Designing a minibinder for a DUF3024 protein

The target is a DUF3024 domain-containing protein from Actinomycetes.

Target sequence: MAAVSTPEIHVRRIASYCAGRVPNHLRDQVQVVHNVRGSAVTIIETRPPWDGSDGEWTRRPIAQLRYDRRRWRLWWPDRRNRWHAVDAPAAHSPDPLLEILDDPTRAPFW

Starting binder sequence: SPYAEFERLLRYLPGNVYTNLLIRYDALKRAGGEEAERKVRELVEIAREFGRAHPDMLASEEDA

Structure prediction before any mutation:
Amino acid sequence: MAAVSTPEIHVRRIASYCAGRVPNHLRDQVQVVHNVRGSAVTIIETRPPWDGSDGEWTRRPIAQLRYDRRRWRLWWPDRRNRWHAVDAPAAHSPDPLLEILDDPTRAPFW
Amino acid sequence: SPYAEFERLLRYLPGNVYTNLLIRYDALKRAGGEEAERKVRELVEIAREFGRAHPDMLASEEDA
């Protein structure tokens, strides 16, 4: 079975979205990063320890984009990190799905 | 004050909601004034509505 490969251009778009998500002056309070595993790209929020210590930053998944049969679909994690599909059409590129993350009418991202 | 109330609520918000609201709040806090305060009160209501709609998604004291 050929390895499922996500289009590099799409993964770069997701990475760029994450890198540009938080203004530079707020990066000491929150950052958004991504992780690629197989055909899935997970968007992760990180925060420093809220008590001000030099400890490990928290990592909380925000969303996951899954690539299958030339389409991306969006998933969200509940509090226990179980994944649920977002009610949205599969998309040829990440952009329509990334827009949902910023849409104030779409729970749970708002 | 609505600034203090919002900062208290923000701490418990999950993931993308936290990031979205922090960015907006920072801009309003920097701007200051009566219009900014009015918009911060709107952010307080957004955070409260999120907690009512999705109580299972709020962070605990140990997570915050």

Every structure and binding outcome here comes from computation, and none has been measured.

1. Is there any binding benefit from V17Y? No benefit and no harm are predicted, so the starting design remains the current lead. In the binder's second helix, V17 packs against the target's W110, while the larger tyrosine rests on the target's A107 instead. Trading one nonpolar contact for another seems to come out even.

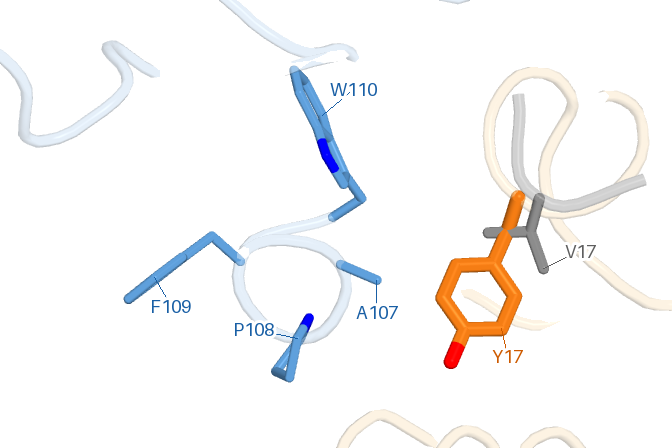
V17Y near the target's A107, F109 and W110, with the old side chain gray, the new one orange and target residues blue. Each close-up shows one of several predicted models, with close polar atoms joined by dashes; the text counts only contacts that most of the models share.

2. Does the I23H design show enhanced affinity over the current lead? No, predicted affinity is diminished, and I23 stays. This second-helix isoleucine lies against the target's R21 and P23. With histidine, the binder cannot be placed reliably, perhaps because a polar ring is a poor match for the nonpolar faces of a proline and an arginine stalk.

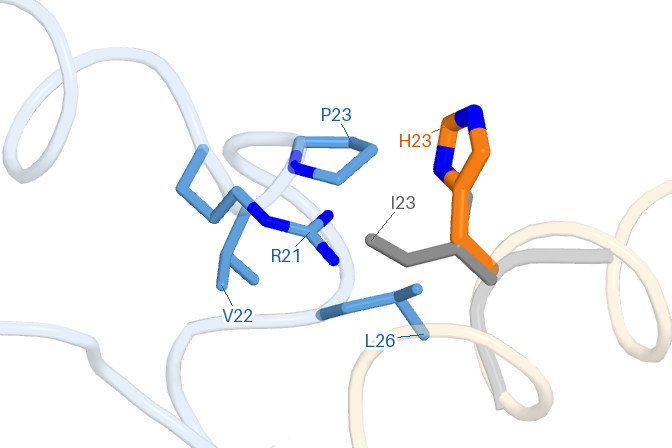
I23H laid onto the earlier design's pose, beside the target's R21, P23 and L26.

3. If the A64V design were built, would it beat the current lead at binding? Probably not; they are predicted to be about even, and the replacement is dropped. The binder's last residue only grazes the target's W50 as alanine and finds no lasting partner as valine. Binder L22 also loses contact with the target's V30, at no evident cost.

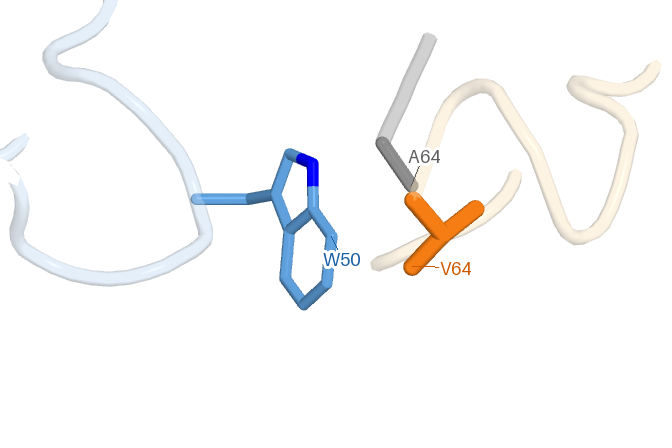
A64V with the target's W50.

4. Should R11S, Y18E and A64E go forward together? No; they are predicted to undermine binding. In the current lead, R11 in the first helix packs on the target's W50, Y18 in the second covers the target's V30 and R47, and A64 is peripheral. The new design has no dependable bound position. Losing two large packing side chains is a plausible cause, though no single replacement can be blamed.

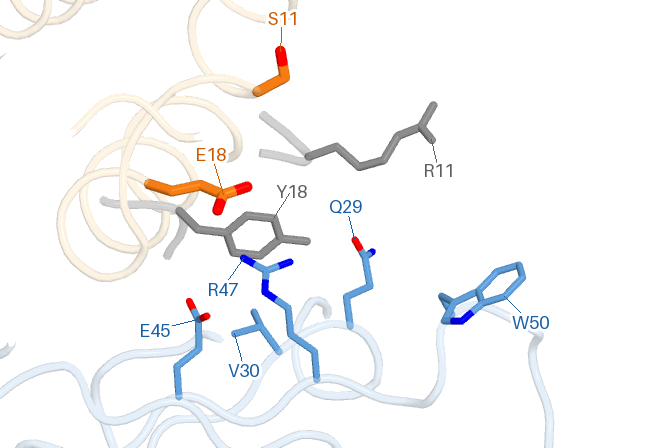
Y18E and R11S among the target's V30, E45, R47 and W50.

5. Is binding better after L22F and S60L, or not? Not better; it is predicted to be about unchanged, so neither is kept. Binder L22, in the second helix, touches the target's V30, and phenylalanine extends this to L26 and Q29. In the binder's tail, L60 packs against the target's R79, which serine only brushed. Binder V17 and Y18 also pick up the target's F109 and E45, respectively. More contact evidently need not mean a better design.

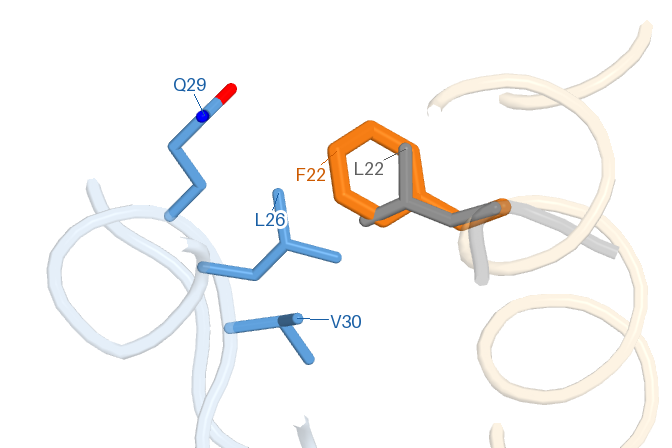
L22F beside the target's L26, Q29 and V30.

6. Are T19I, L22F and E61F good or bad news for binding? The prediction is neutral news, and the current lead stands. In the second helix, T19 packs on the target's R21 and hydrogen-bonds to its E45. Isoleucine gives up that bond and packs on R21, V30 and E45. F22 again spans the target's L26, Q29 and V30, while F61 in the tail settles on the target's W50, which glutamate hardly reached. Gains and losses could be cancelling.

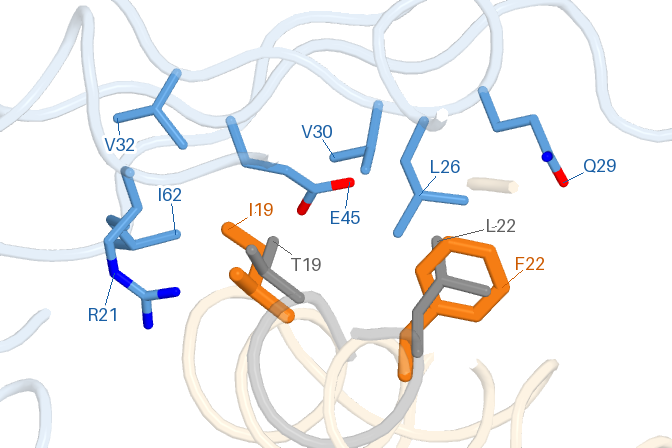
T19I and L22F with the target's R21, L26, Q29, V30 and E45.

7. Does I23K bring any binding benefit? None; it is a predicted liability and is discarded. Isoleucine's packing on the target's R21 and P23 gives way to an uncertain binding arrangement. Lysine would put a positive charge near that arginine, and together with the histidine result this suggests that binder position 23 prefers a nonpolar side chain.

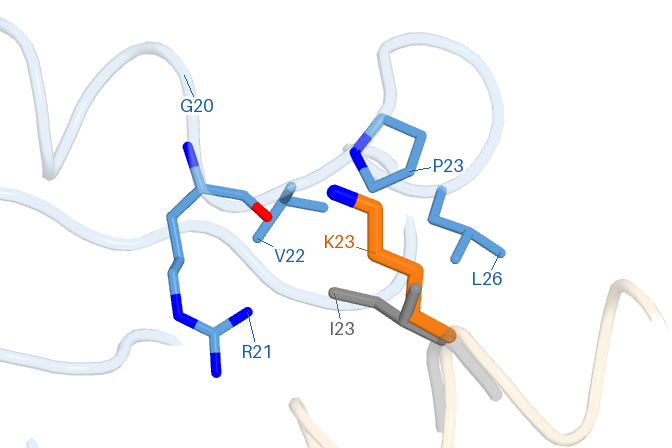
I23K laid onto the earlier design's pose, near the target's R21, P23 and L26.

8. Do N16E and I46A enhance affinity over the current lead? No, modelled affinity falls, and both are left behind. Binder N16, early in the second helix, hydrogen-bonds to the target's R21 and the backbone of its L101 and F109, and packs on its I62. Binder I46, in the third helix, packs on the target's W110. No convincing complex emerges after the change. Glutamate lacks asparagine's hydrogen-bond donor and alanine has little reach, so either could be responsible.

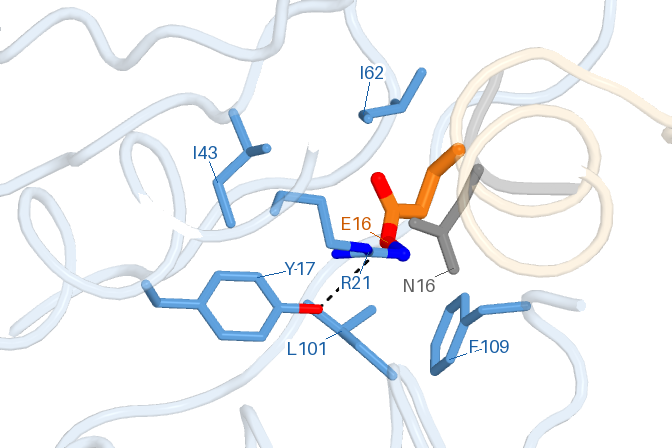
N16E among the target's R21, I62, L101 and F109.

9. Would the E61D design, if made, outbind the current lead? Probably not; the prediction has them level, so E61 stays. This tail glutamate only skims the target's W50, and the shorter aspartate makes no consistent contact. A backbone hydrogen bond appears between binder D56 and the target's R79, without an apparent payoff.

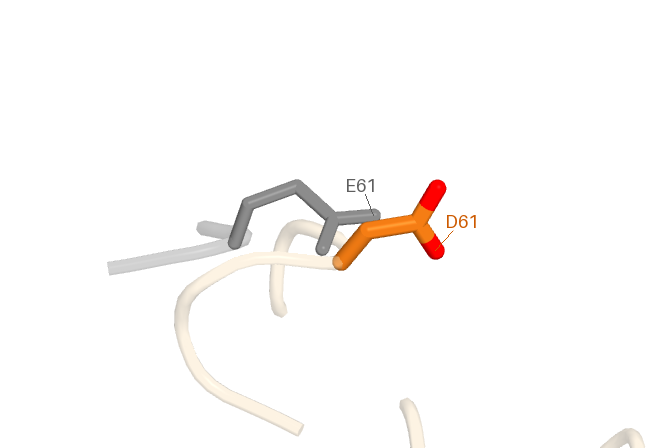
E61D, with no target residue close enough to be drawn.

10. Do N16I, S60G and A64K belong in the next round? No; they are expected to weaken binding, and the binder's placement becomes doubtful. Binder S60 and A64 have only glancing contact with the target's R79 and W50. Isoleucine at 16, however, cannot make the side-chain hydrogen bonds to the target's R21, L101 and F109. That makes N16I the likeliest cause, although it is not tested alone.

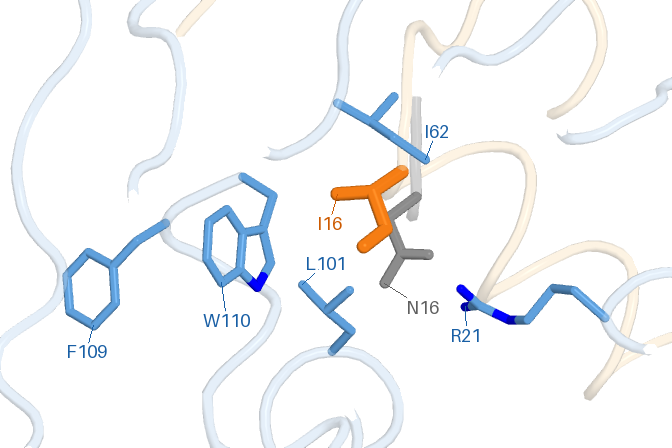
N16I with the target's R21, I62, L101, F109 and W110.

11. Is binding better after T19I alone, or not? Better, by prediction, and this design becomes the current lead. The hydrogen bond to the target's E45 goes, and I19 packs against the target's R21, V30 and E45. Binder L22 shifts from the target's V30 to its L26, and binder E61 now rests on its W50. Nonpolar packing appears to be worth more here than threonine's bond, a benefit that L22F, E61F or both presumably masked in design 6.

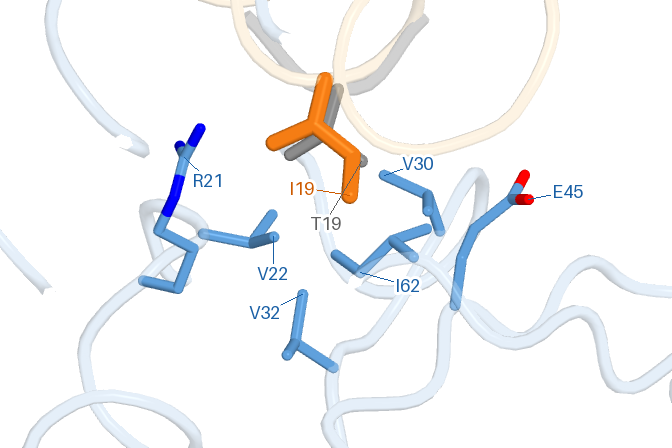
T19I among the target's R21, V22, V30 and E45.

12. Are I19D and N20Y good or bad news for binding? Bad news: predicted binding suffers badly, and neither is kept. No trustworthy bound structure remains. Aspartate would replace I19's packing with a negative charge beside the target's E45. Tyrosine removes the second-helix amide of N20, which in the current lead hydrogen-bonds to the target's R21 and the backbone of its L101, F109 and W110. Either could be damaging.

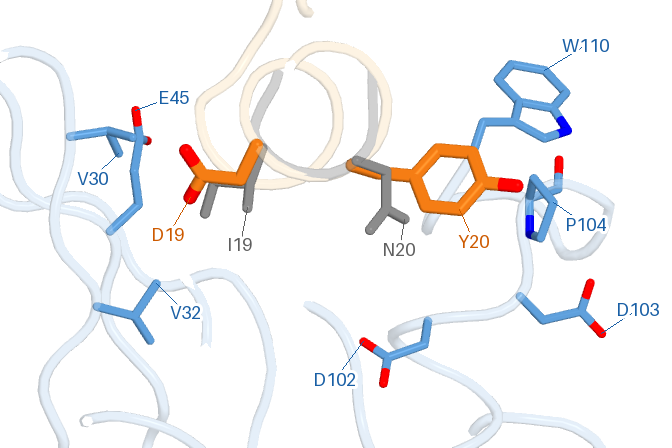
N20Y and I19D laid onto the earlier design's pose, with the target's V30, E45, D102 and W110.

13. Is anything gained in binding from Y18P and D56L? Nothing; they are a large predicted liability and are set aside. The binder's position on the target is left unresolved. Proline removes the ring that covers the target's V30 and R47 and may distort the second helix. Binder D56, in the tail, bonds to the target's R79 through its backbone, so the effect of leucine there is harder to judge.

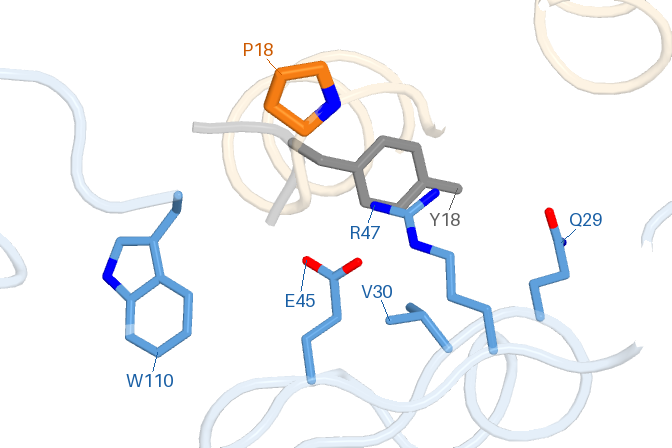
Y18P near the target's V30, E45 and R47.

14. Does the design with I23M and A59L show enhanced affinity? Yes, predicted affinity is enhanced, and it takes over as the current lead. Methionine keeps binder position 23 nonpolar and still lies on the target's P23. In the tail, L59 packs against the target's R60, which alanine scarcely met, while binder E61 loses its packing on the target's W50. The leucine contact is an appealing explanation, but the two replacements are not separated.

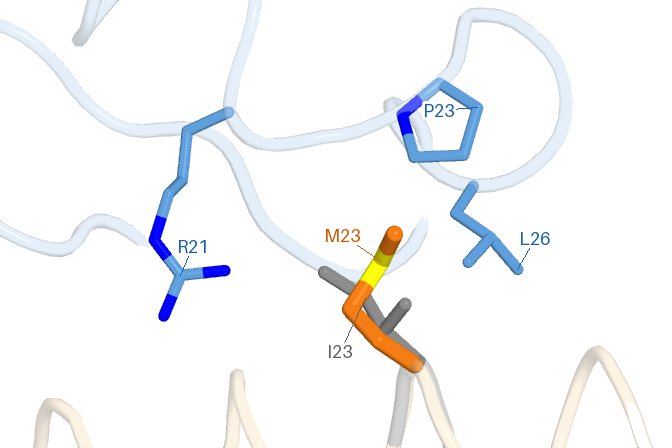
I23M beside the target's R21, P23 and L26.

15. If built, would a design with N20K, L59E and E61L beat the current lead? Probably not; it is predicted to fall far short and goes no further. Its bound arrangement is unclear. Lysine would put a positive charge where binder N20 hydrogen-bonds to the target's R21, and glutamate replaces the leucine that packs on the target's R60. Binder E61 has little contact to lose, so the first two are the stronger suspects.

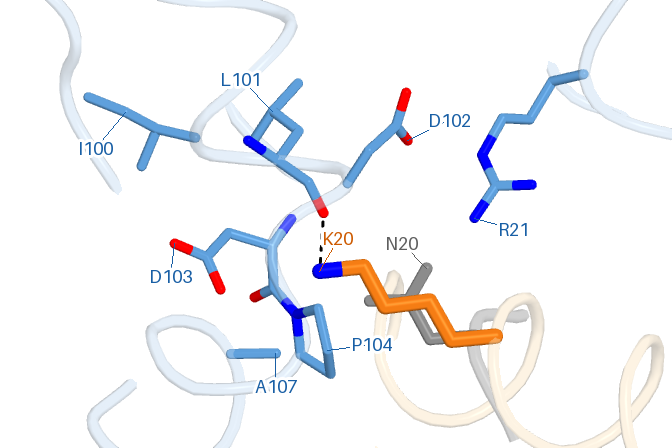
N20K near the target's R21, L101, D102 and D103.

16. Should G15S, Y18F and D63E be carried forward? Yes; together they are predicted to boost binding, giving a new current lead. At the start of the second helix, G15 offers the target's E45 only a backbone hydrogen bond, whereas serine both bonds to E45 and packs on it and the target's I62. F18 keeps the target's V30 and R47 and adds W50. In the tail, E63 retains aspartate's backbone bond to the target's R60 and adds a salt bridge to its R79. Smaller shifts include binder I19 reaching the target's V22. Any of the three replacements could contribute.

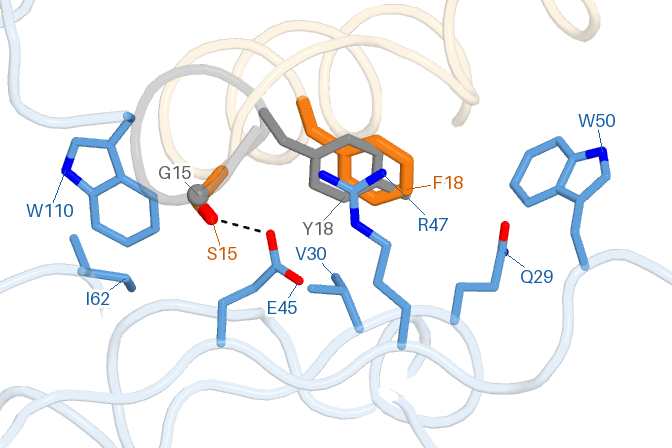
G15S and Y18F with the target's V30, E45, R47, W50 and I62.

17. Is binding better after E7L and M23I, or not? Better, yes, according to the prediction, and both are kept. Position 7, in the binder's first helix, only grazes the target's W50 before and after. The restored I23 packs on the target's P23 but loses the contact that methionine has in the current lead with the target's L26. These contacts do not explain the gain.

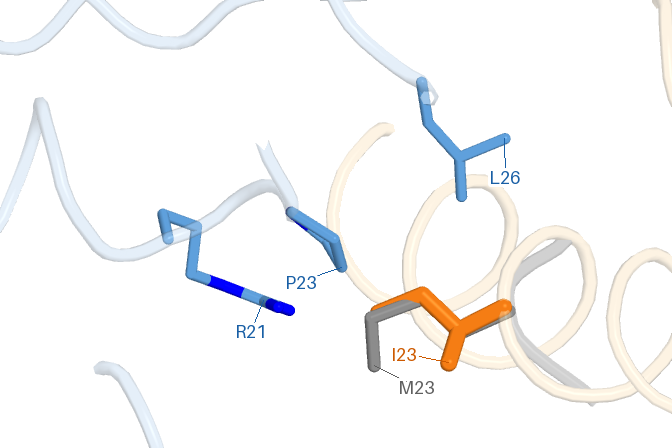
M23I beside the target's R21, P23 and L26.

This last design is the best overall and is predicted to bind far better than the start. It carries E7L, G15S, Y18F, T19I, A59L and D63E.

Final binder sequence: SPYAEFLRLLRYLPSNVFINLLIRYDALKRAGGEEAERKVRELVEIAREFGRAHPDMLLSEEEA

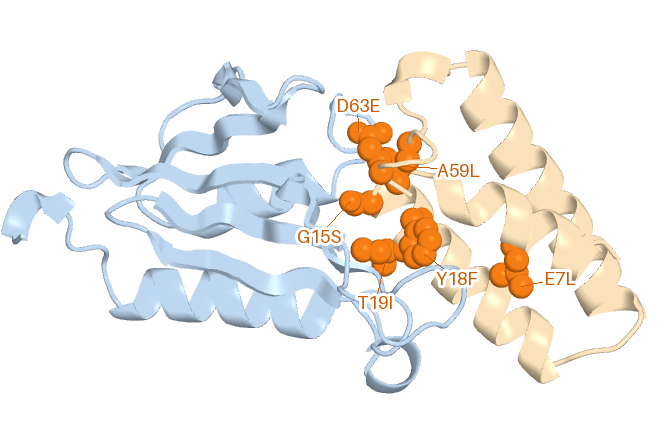
The final complex, with the target pale blue, the binder pale orange and side chains that differ from the start as orange spheres.

What does this target want from a binder? The predictions favor an interface carried by the binder's second helix. N16 and N20 present amides to the target's R21, and N16 also bonds to the backbone of its L101 and F109. Every design that replaces either fares worse, though always with other changes present. The helix also does best with isoleucine at 19 against the target's R21, V22 and V30, an aromatic ring at 18 over its V30, R47 and W50, and isoleucine or methionine at 23 on its P23.

Around this core, binder R11 packs on the target's W50, and binder V17, F50, H54 and M57 on its W110. Serine at 15, leucine at 59 and glutamate at 63 suit the target's E45, R60 and R79, respectively, although each arrives as part of a group.

The predictions argue against histidine or lysine at binder position 23 and, less directly, against proline at 18 or acidic side chains at 18 and 19. Extra bulk at 17, 22, 60, 61 or 64 shows no predicted benefit in the combinations tried.